Mutations in an antibody Fv designed against NrdH-redoxin

The target is NrdH-redoxin from Actinomycetes: MTVRVRLLTRSGCHLCDDAAEVLARVCGELGERWDSVDVDGDPELRAEYGDQVPVVLLDGREHDSFRVDEARLRADLAR

The starting binder is an antibody Fv: VH: EVQLVESGGGLVQPGRSLRLSCTASGFTFRRYIMSWVRQAPGKGLEWVAEILTKLYNYHTEYAESVKGRFTISRDDSKSIVYLQMNSLRTEDTALYYCTRELAPSSSNSSGGVRGLDVWGKGTTVTVSS VL: DIQMTQSPSSVSASVGDRVTITCRASQSIRSRLNWYQQKPGKAPKLLIYAASNLQSGVPSRFSGSGSGTDFTLTISSLQPEDFASYFCQQGYNNPLTFGGGTKVEME

Modelled complex:
């Protein structure tokens, strides 16, 4: 795996912007790499996740959707 | 109905190979992390291997006792998980379960808890001279 | 690896009894603890995930509690179908590890 944290997003998604802001801050503070994937760029991802974005994946597992629990994210990244 | 059905077990001599298959139905297979767990006769449960989804390039992890000898793989188009078992040893004798890792949904907050919410009935592997 | 220690290894009980099973992790696993029931000749069945959440279809007489290293499964009023073995499992780090089990058997 290339990065520990991945955010599934869509354009024009306000909640996705909020989630990205939290991830940028938390991951920046902890020295963790993260990336985002626009689900509209892949028909399978759009069908699977389009109504659930934002989705936070940690170590390949769905961690949160819609909102980021910052305390839980920090704790899970420390493991 | 959500189901996992294992096959491919049998009696083999040490040093030989077997390939286990697990056919999944009743759920969107490609979205789930899949695992193998084994249970030796009269013993506890031992996690063997896992395989992540296409989003993570089908990344795999193994128990140290099987690393280098076993290979987990999946075919999302057929909804099948495989376990290729090479260089089998007598201590590999067990009932092998295919398992599905619990995924978050709107009705549960299970992300990263790694509960195994669906199990097959298992397929028996006996490694004996 | 994270070792999971269950106690007791067995308990003799009667229908209607309150049964308590404990599980201890060798390091903090936060709330990433799952409980399973296994009857002879059957696969394990998930009962409780994330320490305290009942899996769908599991009777409310089952409950789980704890965090960090110490966890408890409670059966508030034992039923005939509850005679089985129970296992805890940590989902915090690879390798996933299971407790040695607790056999609940009829007195």
């Amino acid at each position: 795996m290339t990065v520990r944290v991945r955010l599934l997003t869509r354009s024009g998604c306000h909640l996705c912007d909020d989630a990205a802001e939290v991830l940028a801050r938390v991951c920046g503070e902890l020295g963790e790499r993260w990336d985002s994937v626009d689900v509209d760029g892949d028909p399978e991802l759009r069908a699977e996740y389009g109504d659930q974005v934002p989705v936070v994946l940690l170590d390949g597992r769905e961690h949160d959707s819609f909102r980021v629990d910052e305390a839980r994210l920090r704790a899970d990244l420390a493991r | 109905e959500v189901q996992l059905v294992e096959s491919g077990g049998g009696l083999v001599q040490p040093g030989r190979s077997l390939r286990l298959s697990c056919t999944a139905s009743g759920f969107t297979f490609r979205r789930y992390i899949m695992s193998w767990v084994r249970q030796a006769p009269g013993k506890g449960l031992e996690w063997v291997a896992e395989i992540l989804t296409k989003l993570y390039n089908y990344h795999t992890e193994y128990a140290e006792s099987v690393k280098g000898r076993f290979t987990i793989s999946r075919d999302d188009s057929k909804s099948i998980v495989y376990l290729q078992m090479n260089s089998l040893r007598t201590e590999d004798t067990a009932l092998y379960y295919c398992t599905r890792e619990l995924a978050p949904s709107s009705s549960n907050s299970s992300g990263g808890v790694r509960g195994l919410d669906v199990w097959g009935k298992g397929t028996t592997v006996t490694v004996s001279s | 690896d994270i070792q999971m220690t269950q106690s007791p290894s067995s308990v003799s009980a009667s229908v209607g009894d309150r049964v308590t099973i404990t599980c201890r992790a060798s390091q903090s696993i936060r709330s990433r603890l799952n409980w399973y029931q296994q009857k002879p000749g059957k696969a394990p069945k998930l009962l409780i995930y994330a320490a305290s959440n009942l899996q769908s279809g599991v009777p409310s007489r089952f409950s789980g509690s704890g965090s960090g290293t110490d966890f408890t499964l409670t059966i508030s009023s034992l039923q005939p179908e509850d005679f089985a073995s129970y296992f805890c499992q940590q989902g915090y780090n690879n390798p996933l590890t299971f407790g040695g089990g607790t056999k609940v058997e009829m007195e």

Numbering is sequential along each chain. Binder residues carry the prefix VH or VL, and residues without a prefix belong to the target. All structures and binding outcomes here are computed predictions, not measurements.

The site combines an exposed Arg61, an acidic region formed by Glu44, Glu48 and Glu62, and a hydrophobic patch of Leu8, Leu45 and Leu57 beside Arg6. VH covers these features, while VL meets the target's C-terminal end around Asp76 and Arg79. Each round mutates the template, meaning the best design so far, and is judged against it.

1. VH E101Q replaces a CDR-H3 glutamate that lies against Arg61 and forms a salt bridge with it. For this variant, the predicted strength of binding shrinks sharply, and the starting design remains the template. No reliable bound arrangement emerges. Glutamine keeps the shape of glutamate without its charge, which suggests that the charge is what matters.

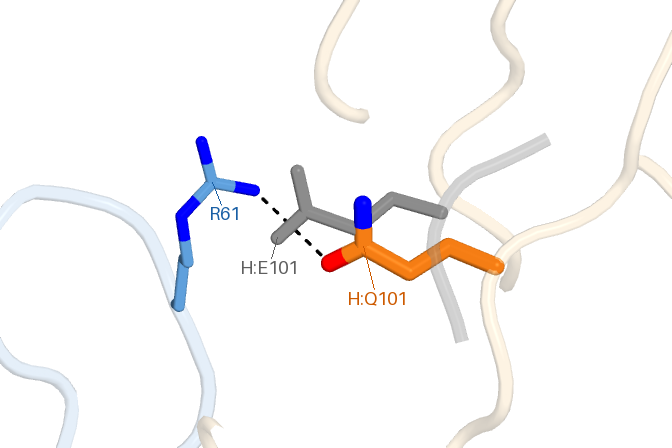
VH E101Q beside Arg61, with the old side chain gray, the new one orange and the target blue. Each close-up shows one of several predicted models, with close polar atoms joined by dashes; the text follows the consensus of the predictions, so the two can differ.

2. VH R114K changes a CDR-H3 arginine that rests against Arg61 despite their like charges. Under this mutation, interaction with the target is expected to be disfavoured, so the template stands. The lysine cannot be placed with confidence. Flat guanidinium groups can stack on one another, and lysine may keep the repulsion while losing that packing.

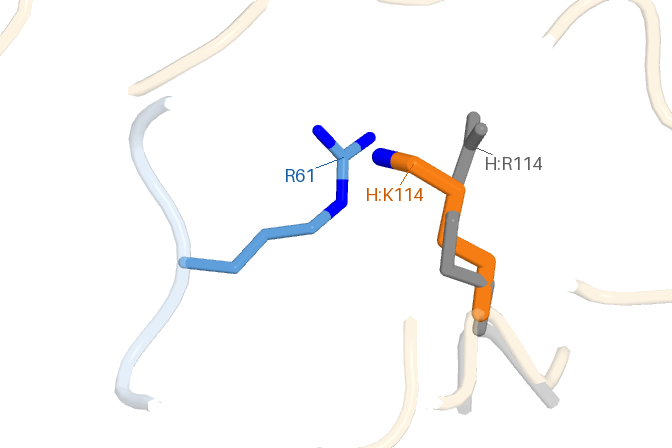
VH R114K near Arg61, superposed on the template's pose.

3. VH R30K and VH L52R come together. VH Arg30 in CDR-H1 pairs with Glu48, while VH Leu52 in CDR-H2 only grazes Met1, Asp59, Gly60 and Arg61. The predicted change in binding is a large decrease, and both mutations are dropped. The new contacts are uncertain. Extra positive charge near Arg61 is a plausible cause, but the two effects cannot be separated.

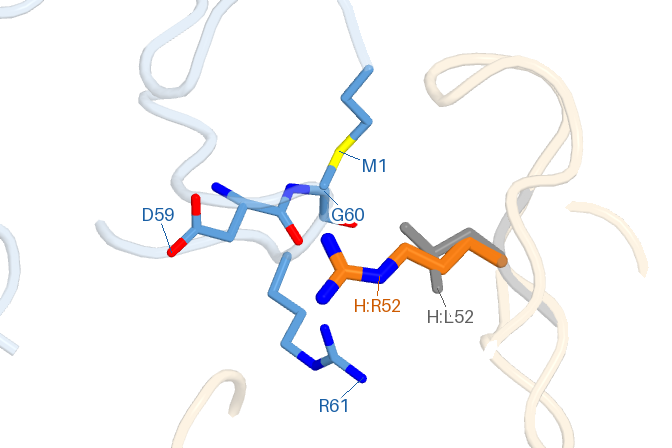
VH L52R near Met1, Asp59, Gly60 and Arg61, superposed on the template's pose.

4. VH L55E alters a CDR-H2 leucine that nestles among Arg6, Leu8, Leu45 and Leu57, with a backbone hydrogen bond to Arg6. As modelled, the mutation appears to impair binding severely, and it is not kept. The complex has no well-defined geometry. Burying a carboxylate among leucines probably costs more in lost hydration than nearby Arg6 can repay.

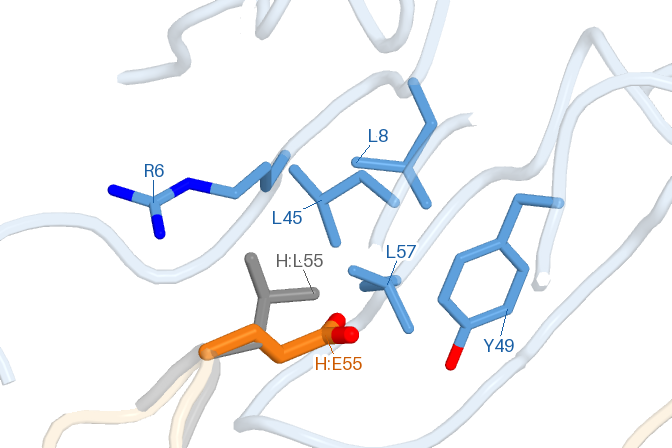
VH L55E among Arg6, Leu8, Leu45, Tyr49 and Leu57.

5. VH R31N replaces a CDR-H1 arginine that hydrogen-bonds to Gln52 and forms a salt bridge with Glu62. The computed outcome is a strongly destabilized complex, leaving the template unchanged. No dependable contacts can be assigned. Asparagine is neutral and presumably too short to reach the same partners.

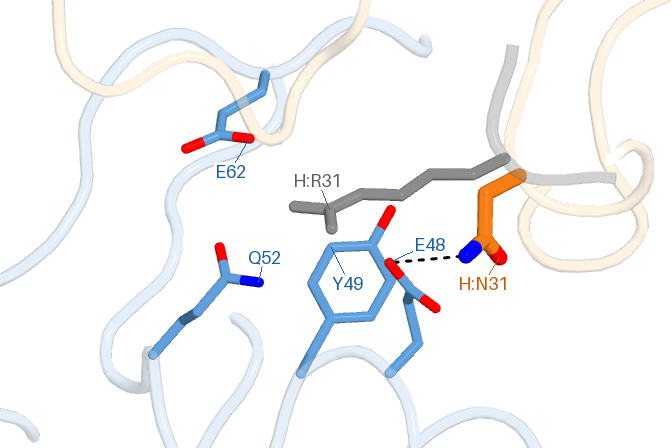
VH R31N with Glu48, Tyr49, Gln52 and Glu62.

6. VH L55W puts tryptophan in place of the leucine that meets Arg6, Leu8, Leu45 and Leu57. The binder bearing it is predicted to engage the target far less tightly than the template does, and is set aside. Its placement is unresolved. Hydrophobicity alone seems insufficient here, and the indole may be too bulky for the patch.

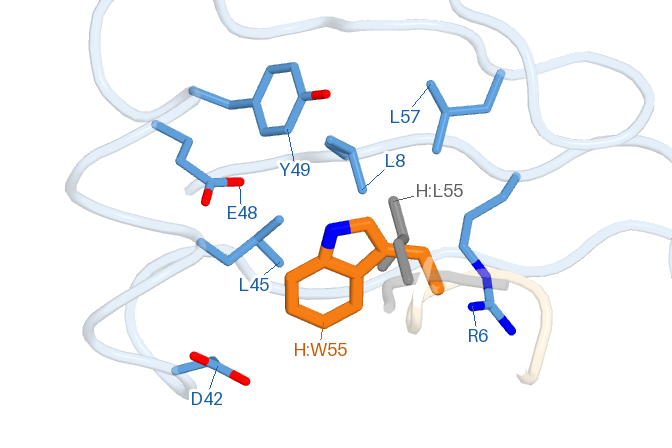
VH L55W with neighbours including Arg6, Leu8, Leu45 and Leu57.

7. VH A103R lengthens a CDR-H3 residue that has no steady contact with the target. For this variant, the predicted strength of binding grows, and it becomes the template. VH Arg103 takes over the salt bridge to Glu62 from VH Arg31, which now hydrogen-bonds to the backbone of Glu48. VH Tyr56 also gains packing against Arg6. The added arginine probably lets the binder cover the acidic region more fully.

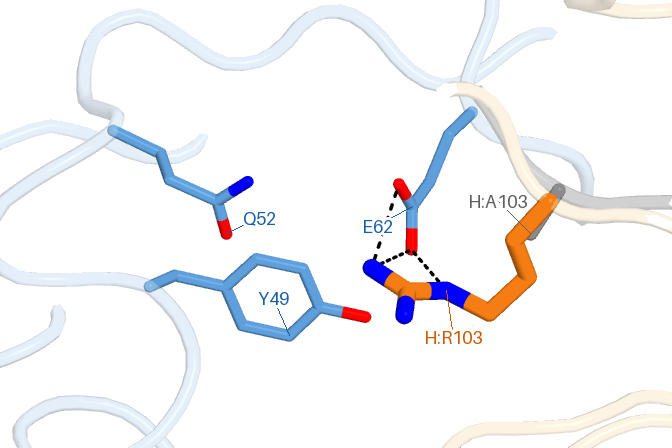
VH A103R with Tyr49, Gln52 and Glu62.

8. VH R30N removes an arginine that, in this template, lies along Glu44 and forms salt bridges with both Glu44 and Glu48. Under this mutation, interaction is expected to be disfavoured, so the arginine stays. The asparagine makes no lasting contact, and VH Leu55 loses its packing against Arg6. The missing ion pairs are the likeliest explanation.

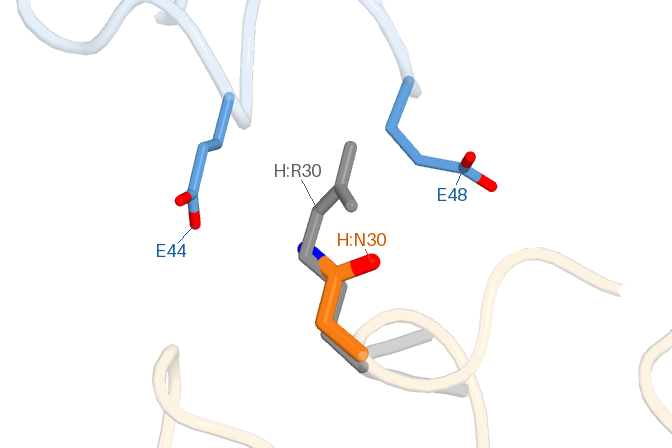
VH R30N with Glu44 and Glu48.

9. VH L52E introduces an acid where leucine lightly brushes Met1, Asp59, Gly60 and Arg61. The computed change in binding is a steep decrease, and the template is retained. No trustworthy structure results. Although glutamate could in principle pair with Arg61, repulsion from Asp59 or partial burial of the charge may dominate.

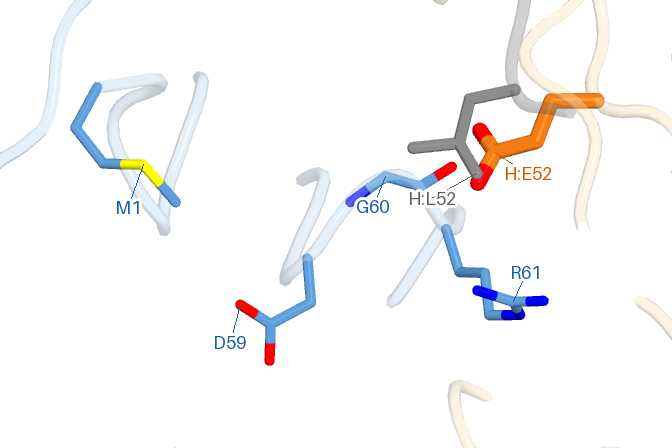
VH L52E with Met1, Asp59, Gly60 and Arg61.

10. VH P104G and VH V113I both alter CDR-H3, where the proline rests against Glu62 and the valine has no consistent target contact. Modelled together, they appear to enhance binding, and both enter the template. The glycine only skims Glu62, the isoleucine finds no steady partner, and VH Arg31 loses its hydrogen bond to the Glu48 backbone. These contacts do not explain the gain. Loop conformation may be involved, but neither mutation can be credited alone.

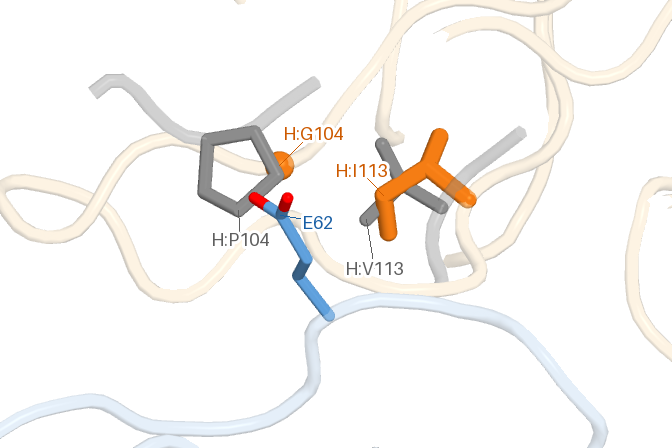
VH P104G and VH V113I with Glu62.

11. VH L55F exchanges the leucine seated against Arg6, Leu8, Leu45 and Leu57 for phenylalanine. The predicted outcome is a greatly destabilized complex, so leucine remains. The ring has no reliable position. Together with the glutamate and tryptophan results, this suggests that the patch selects for both nonpolar character and a compact aliphatic shape.

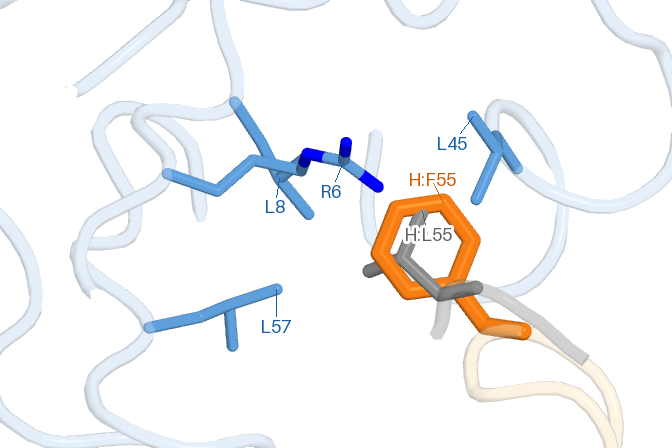
VH L55F among Arg6, Leu8, Leu45 and Leu57.

12. VH G104R adds a long, basic side chain where glycine makes marginal contact with Glu62. This binder is computed to engage the target much less tightly than the template, and is discarded. It settles into no convincing pose. Despite the acids nearby, the loop may lack room for arginine, or may need a turn that glycine and proline form more readily.

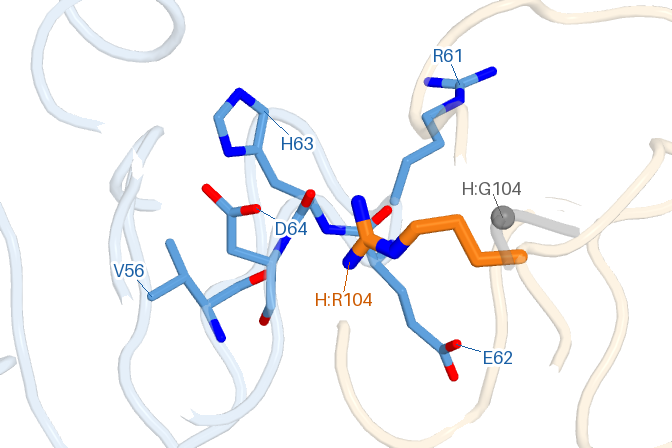
VH G104R near Val56, Arg61, Glu62, His63 and Asp64, superposed on the template's pose.

13. VH R103H and VH G111Y change, respectively, the arginine paired with Glu62 and a CDR-H3 glycine that scarcely reaches the same residue. For this variant, predicted binding strength shrinks greatly, and neither mutation is kept. The histidine hydrogen-bonds to Glu62, and the tyrosine lies against Leu58, Arg61, Glu62, His63 and Asp76. VH Arg31 regains its salt bridge to Glu62, and VH Ser106 meets Asp64. These additions may fail to offset the lost VH Arg103 ion pair, or the tyrosine may strain the loop.

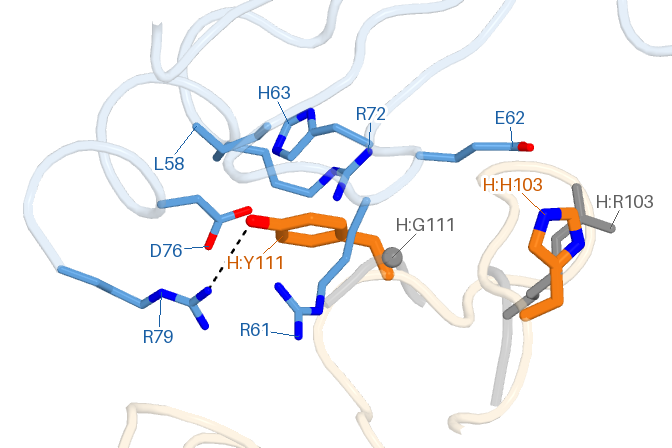
VH R103H and VH G111Y with neighbours including Leu58, Arg61, Glu62, His63 and Asp76.

14. VH L52F and VH Y56L both fall in CDR-H2. The leucine grazes Asp59, Gly60 and Arg61, while the tyrosine covers Thr2, Leu57, Asp59 and Gly60 and hydrogen-bonds to the Arg4 backbone. Under this pair, interaction is predicted to be disfavoured, and the template holds. VH Phe52 presses against Gly60 and Arg61, but VH Leu56 reaches only Met1 and Gly60. Among other shifts, VH Arg31 gains bonds to Gln52 and Glu62, and VH Leu55 loses packing against Arg6. Losing the tyrosine's broad contact may be the main cost, though neither mutation is tested alone.

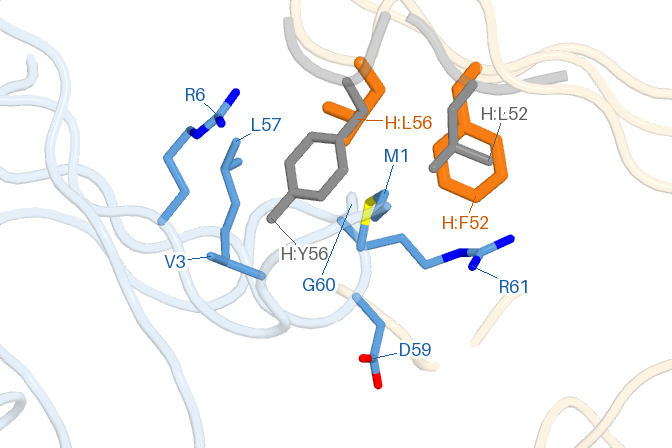
VH L52F and VH Y56L with neighbours including Met1, Leu57, Asp59, Gly60 and Arg61.

15. VL R32H replaces a CDR-L1 arginine that forms a salt bridge with Asp76 but also sits close to Arg72 and Arg79. The predicted change in binding is an increase, and the mutation is carried forward. Histidine makes only glancing contact with Asp76 and Arg79. It is smaller and mostly neutral, so relief of repulsion probably outweighs the lost ion pair.

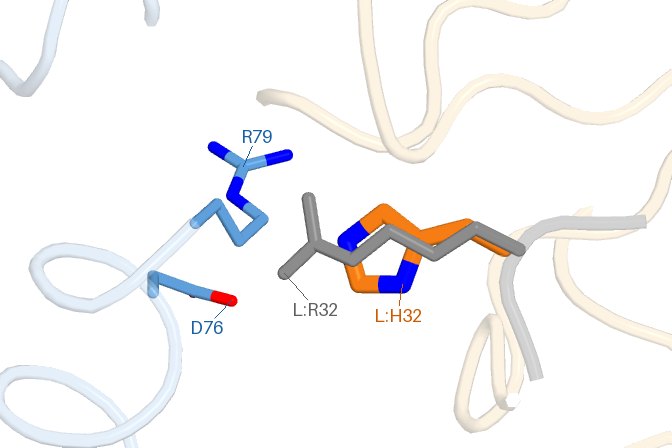
VL R32H with Asp76 and Arg79.

The best design carries VH A103R, VH P104G, VH V113I and VL R32H. Its interface is modelled with confidence, and its predicted binding is far better than that of the starting design.

Its sequence is: VH: EVQLVESGGGLVQPGRSLRLSCTASGFTFRRYIMSWVRQAPGKGLEWVAEILTKLYNYHTEYAESVKGRFTISRDDSKSIVYLQMNSLRTEDTALYYCTRELRGSSSNSSGGIRGLDVWGKGTTVTVSS VL: DIQMTQSPSSVSASVGDRVTITCRASQSIRSHLNWYQQKPGKAPKLLIYAASNLQSGVPSRFSGSGSGTDFTLTISSLQPEDFASYFCQQGYNNPLTFGGGTKVEME

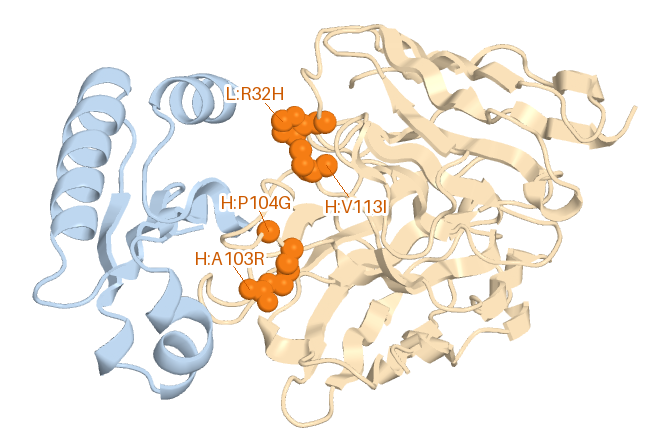
The final complex, with the target pale blue, the binder pale orange and the side chains that differ from the start as orange spheres.

The predictions favor charge matched locally to this target. Arg61 is held by two acids, VH Glu50 and VH Glu101, and flanked by VH Ile33 and VH Arg114. The acidic region calls for long, basic side chains: in the final model VH Arg30 pairs with Glu44, VH Arg31 with Glu48, and VH Arg103 with Glu48 and Glu62. The hydrophobic patch prefers VH Leu55, with the broad ring of VH Tyr56 alongside. At the C-terminal end, VL Arg30 pairs with Asp76, VL Tyr92 holds Arg79, and histidine suits VL position 32 better than arginine does. VH Gly104 and VH Ile113 are favored as a pair.

The same predictions argue against neutralizing VH Glu101, shortening the contacting VH arginines, placing an acid or a ring at VH position 55, and introducing charge at VH position 52 or arginine at VH position 104.